Biochemist: Which surface does this antibody Fv cover on its target, an Ig domain-containing protein from an unclassified Streptomyces?

The target sequence is: MFGDGTPPGGALSVANPGAQTCRFNQSCSIQVTASGGTAPLRLAASGLPFGLSIDPTTGRITGKPWQVGTLQVTATATDSTGASASTTFPLTVNWF

The starting design is: VH: QVQLVQSGAEVKKPGSSVKVSCKASGGIFSNYAYSWVRQAPGQGLEWMGSIEPINDKTNYAQKFQGRVTITADESTSTAYMELSSLRSEDTAVYYCARFLSPGFIHWGQGTLVTVSS VL: DIQMTQSPSSVSASVGDRVTITCRASQGIDNLLNWYQQKPGKAPKLLIYAASRLQSGVPSRFSGSGSGTDFTLTISSLQPEDFATYYCQQLDPPVTFGQGTKVEIK

Computed backbone of the complex, before any changes:
């Protein structure tokens, strides 16, 4: 784990976007940003409301959420060596 | 597990008001939206309005605008619906329901409100 | 407001029958439509969400289809516990329900 095991571009990390808000059945866009690690990076998300999905190459969460309330979303980046990093943020979907 | 427990049946006179409570258990109260739906005898379901406790915003059906007030008390995990200027046609079972993705999964047991002279 | 119209108002059927209930929205609602079952004296129970997705714990004999304005709930082989009233619901505020369809024993 020490020395030469560090991936090019620094340690893999996922920036926490902080608390996010979307509106029920309205277009919603949240950018998840990963840095470091060994390219290419792949992003995934768990805990997304129905109607949202993440693009694994851009990290952009888009769609129209069909759920209401506050959900905990975990975004995970994985690099080409299999290293991973995660962040968790609250997403509130307002009904109105 | 999740429960919504409503206050008991009420008999009211025309022109008065009624306030029905809905105590929620399970989960963090303010993470959900709470709705009130009524059903007159032999009739269908009628949405009255909803509250989002996290932002304290309400949305009311136009038919009830001006007569209904929906509130929430996070300290007691309780939502309330108050209907004023009662008429005989307001006789119904009043349900609270919690919006949990993807719909109204949790419902209270219902509260019968009878409006009669 | 979006009007939701169900048909038929009631259906008389036997155990084992295939039952089809329709719901029409007065304007397009994409797939934002749910189906509920209600038995006498009980609160409604969610069956189908997003027009076609089966809620957890609901038997696979229930299915939903449609998008836009025209939606269908199907019970492929009616069971004794399925005699109830069924409601469609759109969720874009102000929320509206269909008037209900009562499924009765023939």
């Amino acid at each position: 784990m020490f020395g030469d095991g560090t991936p090019p571009g620094g340690a893999l990390s996922v920036a926490n976007p902080g608390a996010q808000t979307c509106r029920f059945n309205q277009s919603c866009s949240i950018q998840v940003t990963a840095s470091g690690g060994t390219a290419p990076l792949r992003l995934a998300a768990s805990g997304l409301p129905f109607g949202l999905s993440i693009d694994p190459t851009t990290g952009r969460i888009t769609g129209k959420p069909w759920q209401v309330g506050t959900l905990q979303v975990t975004a995970t980046a994985t690099d080409s060596t299999g290293a991973s990093a995660s962040t968790t943020f609250p997403l509130t979907v307002n009904w109105f | 597990q999740v429960q919504l427990v409503q206050s008991g049946a009420e008999v009211k006179k025309p022109g008065s008001s009624v306030k029905v409570s809905c105590k929620a258990s399970g989960g963090i109260f303010s993470n959900y939206a709470y709705s009130w739906v009524r059903q007159a005898p032999g009739q269908g379901l009628e949405w009255m309005g909803s509250i989002e406790p996290i932002n304290d915003k309400t949305n009311y059906a136009q038919k009830f605008q001006g007569r209904v007030t929906i509130t929430a008390d996070e300290s007691t995990s309780t939502a309330y619906m108050e209907l004023s200027s009662l008429r005989s046609e307001d006789t119904a079972v009043y349900y609270c329901a919690r919006f949990l993705s993807p719909g109204f999964i949790h419902w209270g047991q219902g509260t019968l409100v009878t409006v009669s002279s | 407001d979006i009007q939701m119209t169900q048909s038929p108002s009631s259906v008389s059927a036997s155990v084992g029958d295939r039952v089809t209930i329709t719901c029409r929205a007065s304007q397009g609602i994409d797939n934002l439509l749910n189906w509920y079952q209600q038995k006498p004296g009980k609160a409604p129970k969610l069956l189908i969400y997003a027009a076609s997705r089966l809620q957890s714990g609901v038997p696979s004999r229930f299915s939903g289809s449609g998008s836009g304005t025209d939606f269908t709930l199907t019970i492929s082989s009616l069971q004794p516990e399925d005699f109830a009233t069924y409601y469609c619901q759109q969720l874009d505020p102000p929320v509206t329900f269909g008037q209900g369809t009562k499924v009765e024993i023939k």

Structural biologist: It covers a patch made mostly of loops, including target Phe24, Phe50, the stretch from Trp66 to Thr70, and the terminal Asn94, Trp95 and Phe96. I call antibody residues heavy or light, and numbering is sequential along each chain. All the structures and binding effects we discuss are computed, not measured.

Biochemist: What does the first trial, heavy F99L + light P93A, do?

Structural biologist: Predicted affinity is about level, so the start remains the running best. Heavy Leu99 keeps the phenylalanine's contacts with target Val68 and Trp95 but loses Phe24. Light Ala93 only grazes target Trp95, where proline rests against it. These losses don't explain the level result.

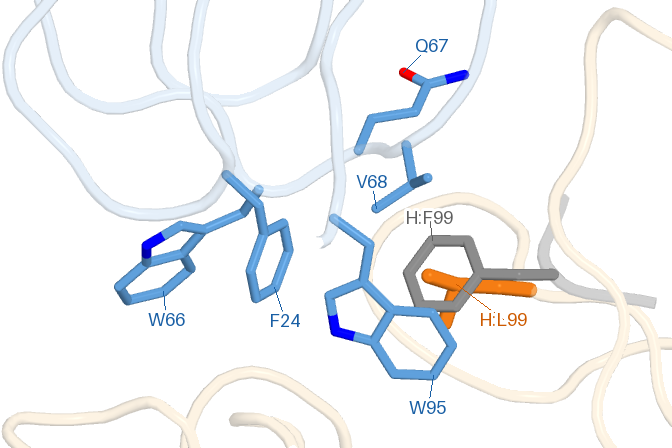
Heavy F99L is shown with target Phe24, Val68 and Trp95, with the old side chain gray, the new one orange and target residues blue. Here and below, any dashes link polar atoms that lie close in one sampled model; only those that persist from model to model count as bonds in the text.

Biochemist: And heavy A33R?

Structural biologist: It is predicted to destabilize the complex greatly. Heavy Ala33 lies against target Trp95, and the variant has no reliable placement. A long, charged side chain probably cannot fit where a methyl group meets the ring.

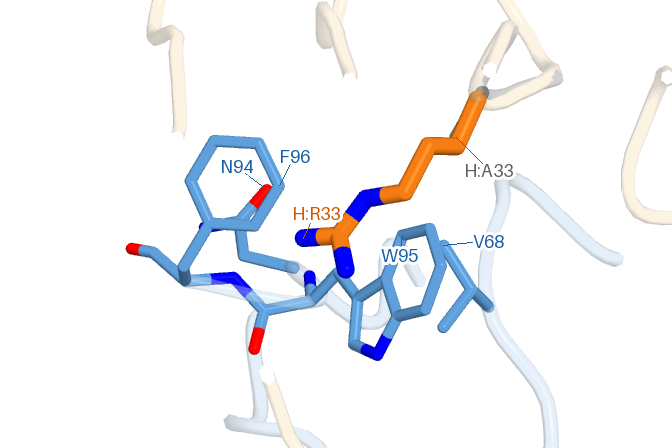
Heavy A33R is overlaid on the earlier pose beside target Val68, Trp95 and Phe96.

Biochemist: What about light D92N?

Structural biologist: Predicted binding hardly moves, and the change is left behind. Light Asp92 just brushes target Phe24, while asparagine hydrogen-bonds to target Asn25. That bond may merely replace one with water.

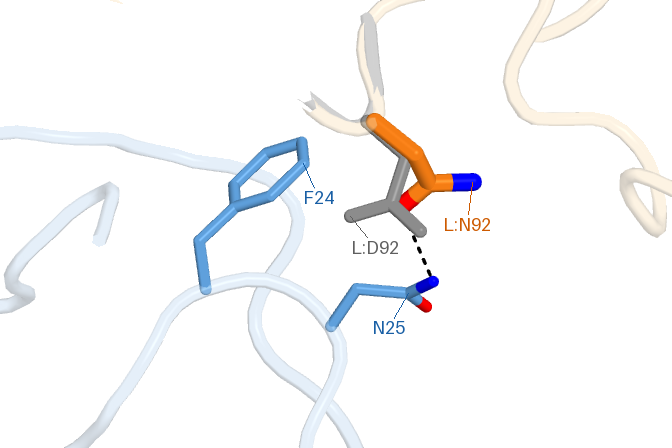
Light D92N appears with target Phe24 and Asn25.

Biochemist: How does heavy S101W + light P93R fare?

Structural biologist: Predicted affinity falls sharply. Heavy Ser101 hydrogen-bonds to target Gln67 and light Pro93 touches target Trp95, but the variant's pose is uncertain. Bulk at the first site or charge at the second could be responsible.

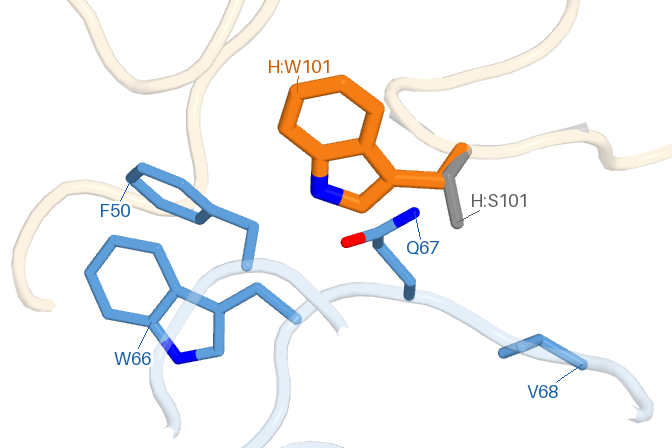
Heavy S101W is overlaid on the earlier pose near target Phe50, Trp66 and Gln67.

Biochemist: What happens with heavy N31V?

Structural biologist: The modelled complex is about as stable, so the running best stands. Both residues lean on target Thr70 and form a backbone-to-backbone hydrogen bond with it, which needs no particular side chain.

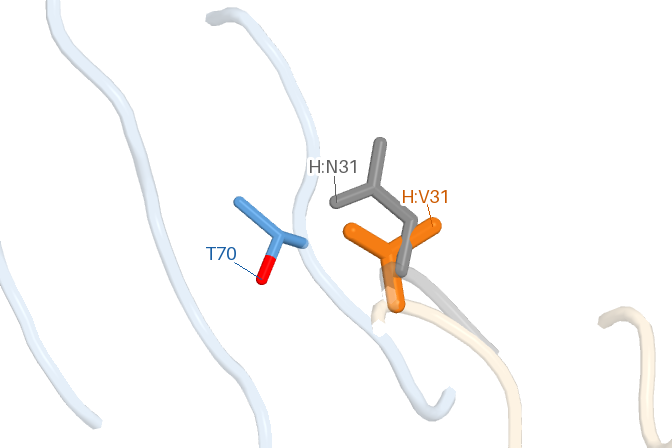
Heavy N31V is shown beside target Thr70.

Biochemist: And heavy K57G?

Structural biologist: Predicted affinity holds steady, and lysine stays. Glycine gives up most of the contact with target Phe96, while light Tyr49 gains one with target Phe50, perhaps compensating.

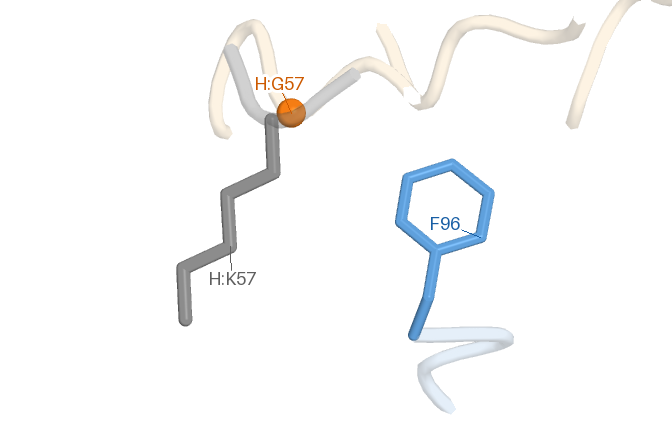
Heavy K57G appears with target Phe96.

Biochemist: What does heavy S101I do?

Structural biologist: It is predicted to stabilize the complex, and becomes the running best. Isoleucine loses serine's hydrogen bond to target Gln67 and only skims that residue and Trp66. However, neighbouring heavy Pro102 now meets target Phe50, so the benefit may come from how this loop, CDR-H3, settles.

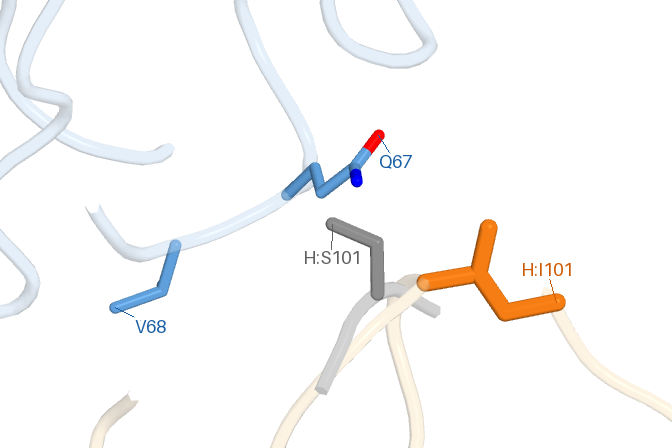
Heavy S101I is shown with target Gln67 and Val68.

Biochemist: On that background, what about heavy S50D+E52G?

Structural biologist: Predicted affinity falls steeply, with no dependable pose. Both original residues contact target Trp95 and Phe96, and heavy Glu52 hydrogen-bonds to their backbone. Glycine cannot supply those side-chain bonds, and aspartate brings charge beside the rings; either could hurt.

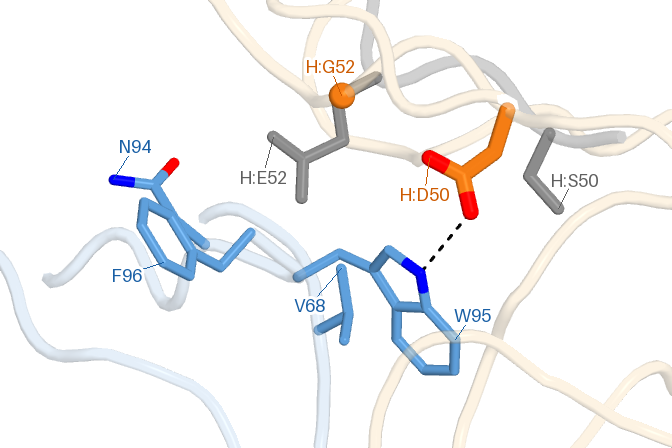
Heavy S50D+E52G appears with target Asn94, Trp95 and Phe96.

Biochemist: And heavy S35G + light L91K?

Structural biologist: The pair is predicted to destabilize the complex severely, leaving its arrangement unclear. Light Leu91 sits against target Phe24 and hydrogen-bonds through its backbone to target Trp95, which heavy Ser35 scarcely reaches. Lysine may suit that nonpolar spot poorly, though the glycine could matter too.

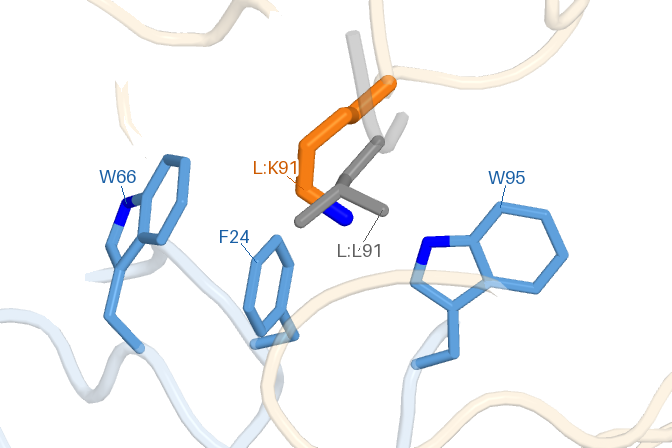
Light L91K is shown among target Phe24, Trp66 and Trp95.

Biochemist: What comes of heavy E52R + light L32Y?

Structural biologist: A large fall in predicted affinity, and no trustworthy pose. Arginine replaces the acceptor that heavy Glu52 offers the target backbone with a longer, positive donor. Tyrosine may crowd target Phe24, Asn25 and Trp66, where light Leu32 fits. The trial cannot separate these effects.

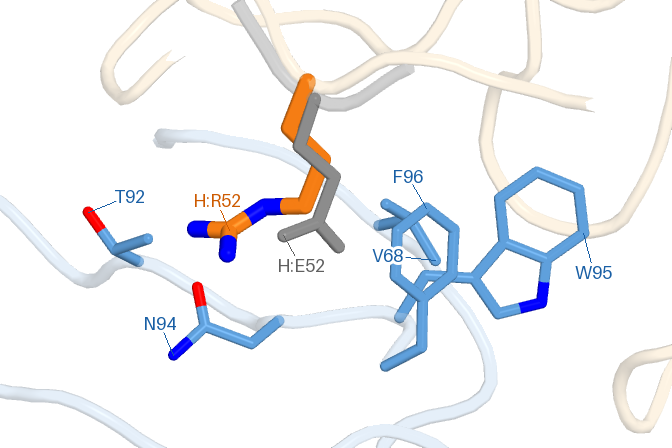
Heavy E52R is overlaid on the earlier pose beside target Asn94, Trp95 and Phe96.

Biochemist: What about light Y49G?

Structural biologist: This is predicted to destabilize the complex strongly. Light Tyr49 is a framework residue, yet it touches target Phe50 in the running best. The glycine variant cannot be placed reliably, perhaps because the ring both covers that phenylalanine and supports nearby antibody loops.

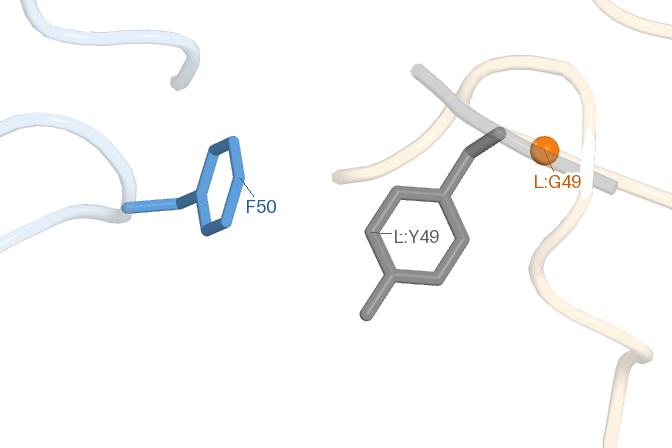
Light Y49G appears beside target Phe50.

Biochemist: And heavy F99Y?

Structural biologist: Expected affinity is essentially unchanged, so phenylalanine stays. Like leucine earlier, tyrosine keeps target Val68 and Trp95 but loses Phe24, suggesting that this contact is dispensable.

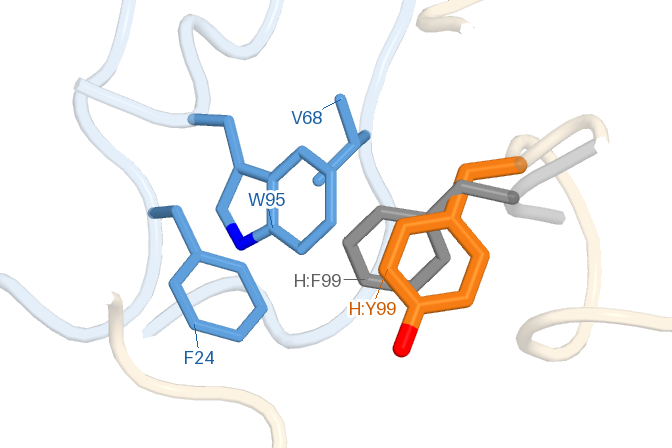
Heavy F99Y is shown with target Phe24, Val68 and Trp95.

Biochemist: How does heavy L100K fare?

Structural biologist: Predicted affinity rises, and the change joins heavy S101I in the running best. Leucine hardly reaches target Gln67 and Val68, whereas lysine's backbone hydrogen-bonds to that of Val68. Heavy Asn31 and Ile54 gain contacts with target Gly69 and Thr92 respectively, while heavy Pro102 leaves target Phe50 and heavy Phe104 leaves target Trp95. I infer a shift in fit, since no charge pairing appears.

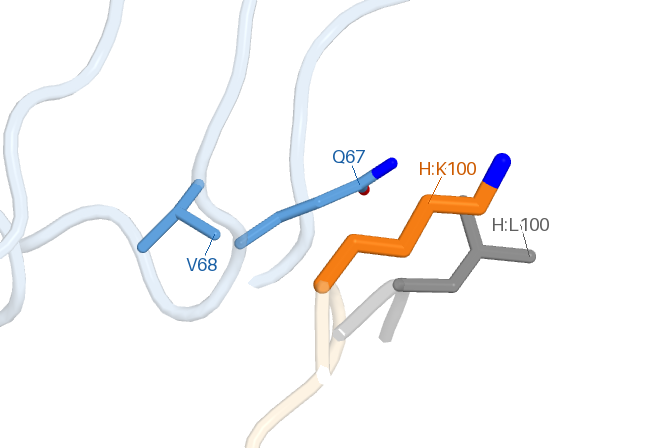
Heavy L100K appears with target Gln67 and Val68.

Biochemist: What does light P93A do by itself?

Structural biologist: Predicted affinity falls, so proline stays. Alanine loses the contact with target Trp95, and the new heavy-chain contacts with target Gly69 and Thr92 go too. The first trial tolerates this change alongside heavy F99L, so its cost seems to depend on the surrounding sequence.

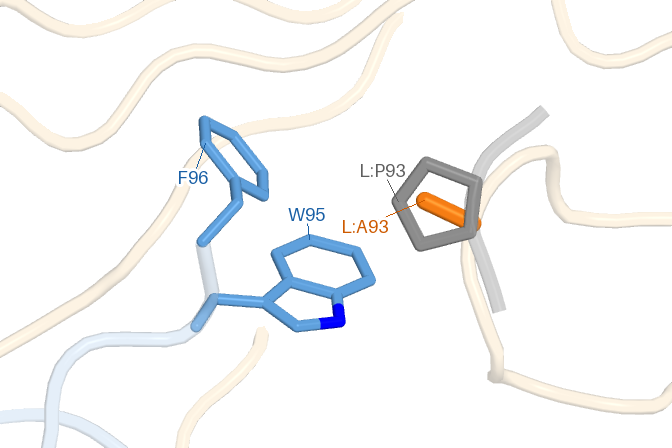
Light P93A is shown near target Trp95 and Phe96.

Biochemist: And heavy I101S+F104R?

Structural biologist: Together they are predicted to stabilize the complex, and both enter the running best. Heavy Ile101 by now rests on target Phe50; the restored serine lies against target Gln67. Heavy Phe104 has no stable contact, whereas arginine hydrogen-bonds to that same glutamine. Heavy Lys100 also adds a bond to the backbone of target Val68. Polar partners plausibly suit this stretch, but neither change can take the credit alone.

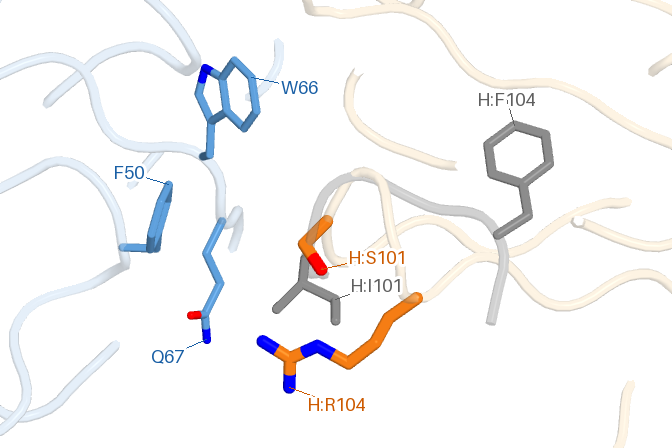
Heavy I101S+F104R appears with target Phe50, Trp66 and Gln67.

Biochemist: What about light P93M?

Structural biologist: It makes little difference to predicted binding and is not kept. Methionine covers target Trp95 and Phe96 as proline now does, so another nonpolar side chain can apparently serve, although heavy Glu52 loses its bond to the backbone of target Phe96.

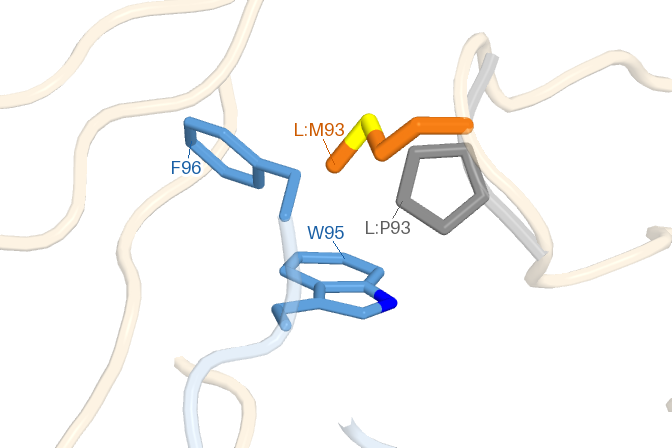
Light P93M is shown with target Trp95 and Phe96.

Biochemist: And heavy S50E+T58Y?

Structural biologist: Predicted affinity falls, and the pair is dropped. Heavy Glu50 contacts target Trp95 and Phe96 as serine does, and heavy position 58 still only grazes the latter. Heavy Lys57 even gains a bond to the backbone of target Phe96, so the contacts don't explain the loss. Burying an acid beside the rings is one possible cost.

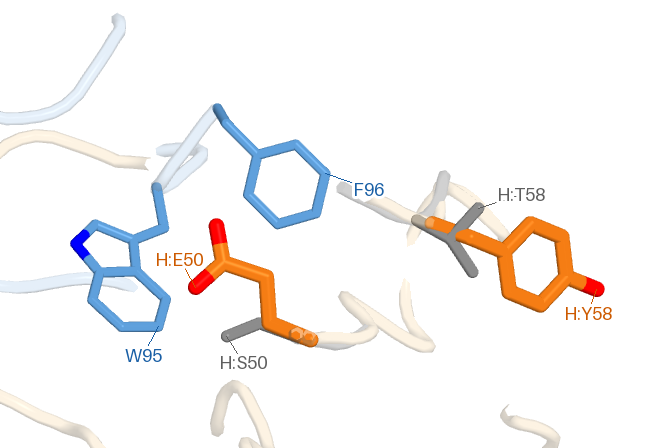
Heavy S50E+T58Y appears beside target Trp95 and Phe96.

Biochemist: Which design is best overall?

Structural biologist: The one carrying heavy L100K+F104R, with heavy position 101 back to serine. Its predicted binding is far better than the start's, and its interface is modelled with confidence.

Its sequence is: VH: QVQLVQSGAEVKKPGSSVKVSCKASGGIFSNYAYSWVRQAPGQGLEWMGSIEPINDKTNYAQKFQGRVTITADESTSTAYMELSSLRSEDTAVYYCARFKSPGRIHWGQGTLVTVSS VL: DIQMTQSPSSVSASVGDRVTITCRASQGIDNLLNWYQQKPGKAPKLLIYAASRLQSGVPSRFSGSGSGTDFTLTISSLQPEDFATYYCQQLDPPVTFGQGTKVEIK

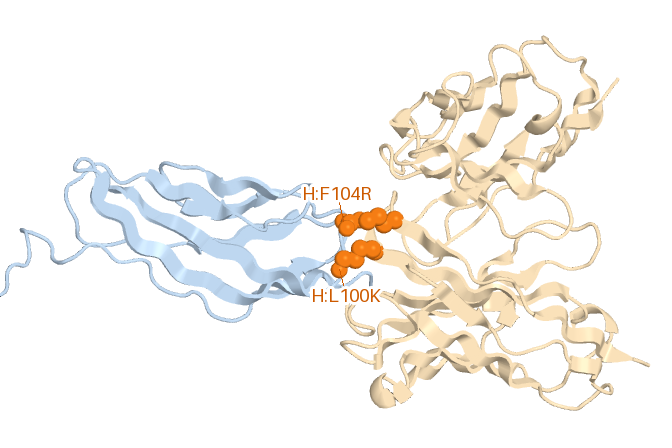
The whole final complex has the target in pale blue, the binder in pale orange and the side chains of heavy L100K+F104R as orange spheres.

Biochemist: So what does this target want from a binder?

Structural biologist: The predictions favor a close fit around target Trp95 and Phe96: small residues at heavy 33 and 50, hydrophobic bulk at heavy 99, proline or methionine at light 93, and heavy Glu52 to bond with the target backbone. Light Leu32 covers target Phe24 and Trp66, and light Tyr49 and Leu91 look worth keeping. Along target Gln67 and Val68, they favor the polar combination of heavy Lys100, Ser101 and Arg104.

They disfavor arginine at heavy 33, glycine at light 49 and, depending on background, alanine at light 93. Acids at heavy 50, replacing heavy Glu52, positive charge at light 91 or 93, and large rings at heavy 101 or light 32 are also suspect, though that evidence comes only from paired changes.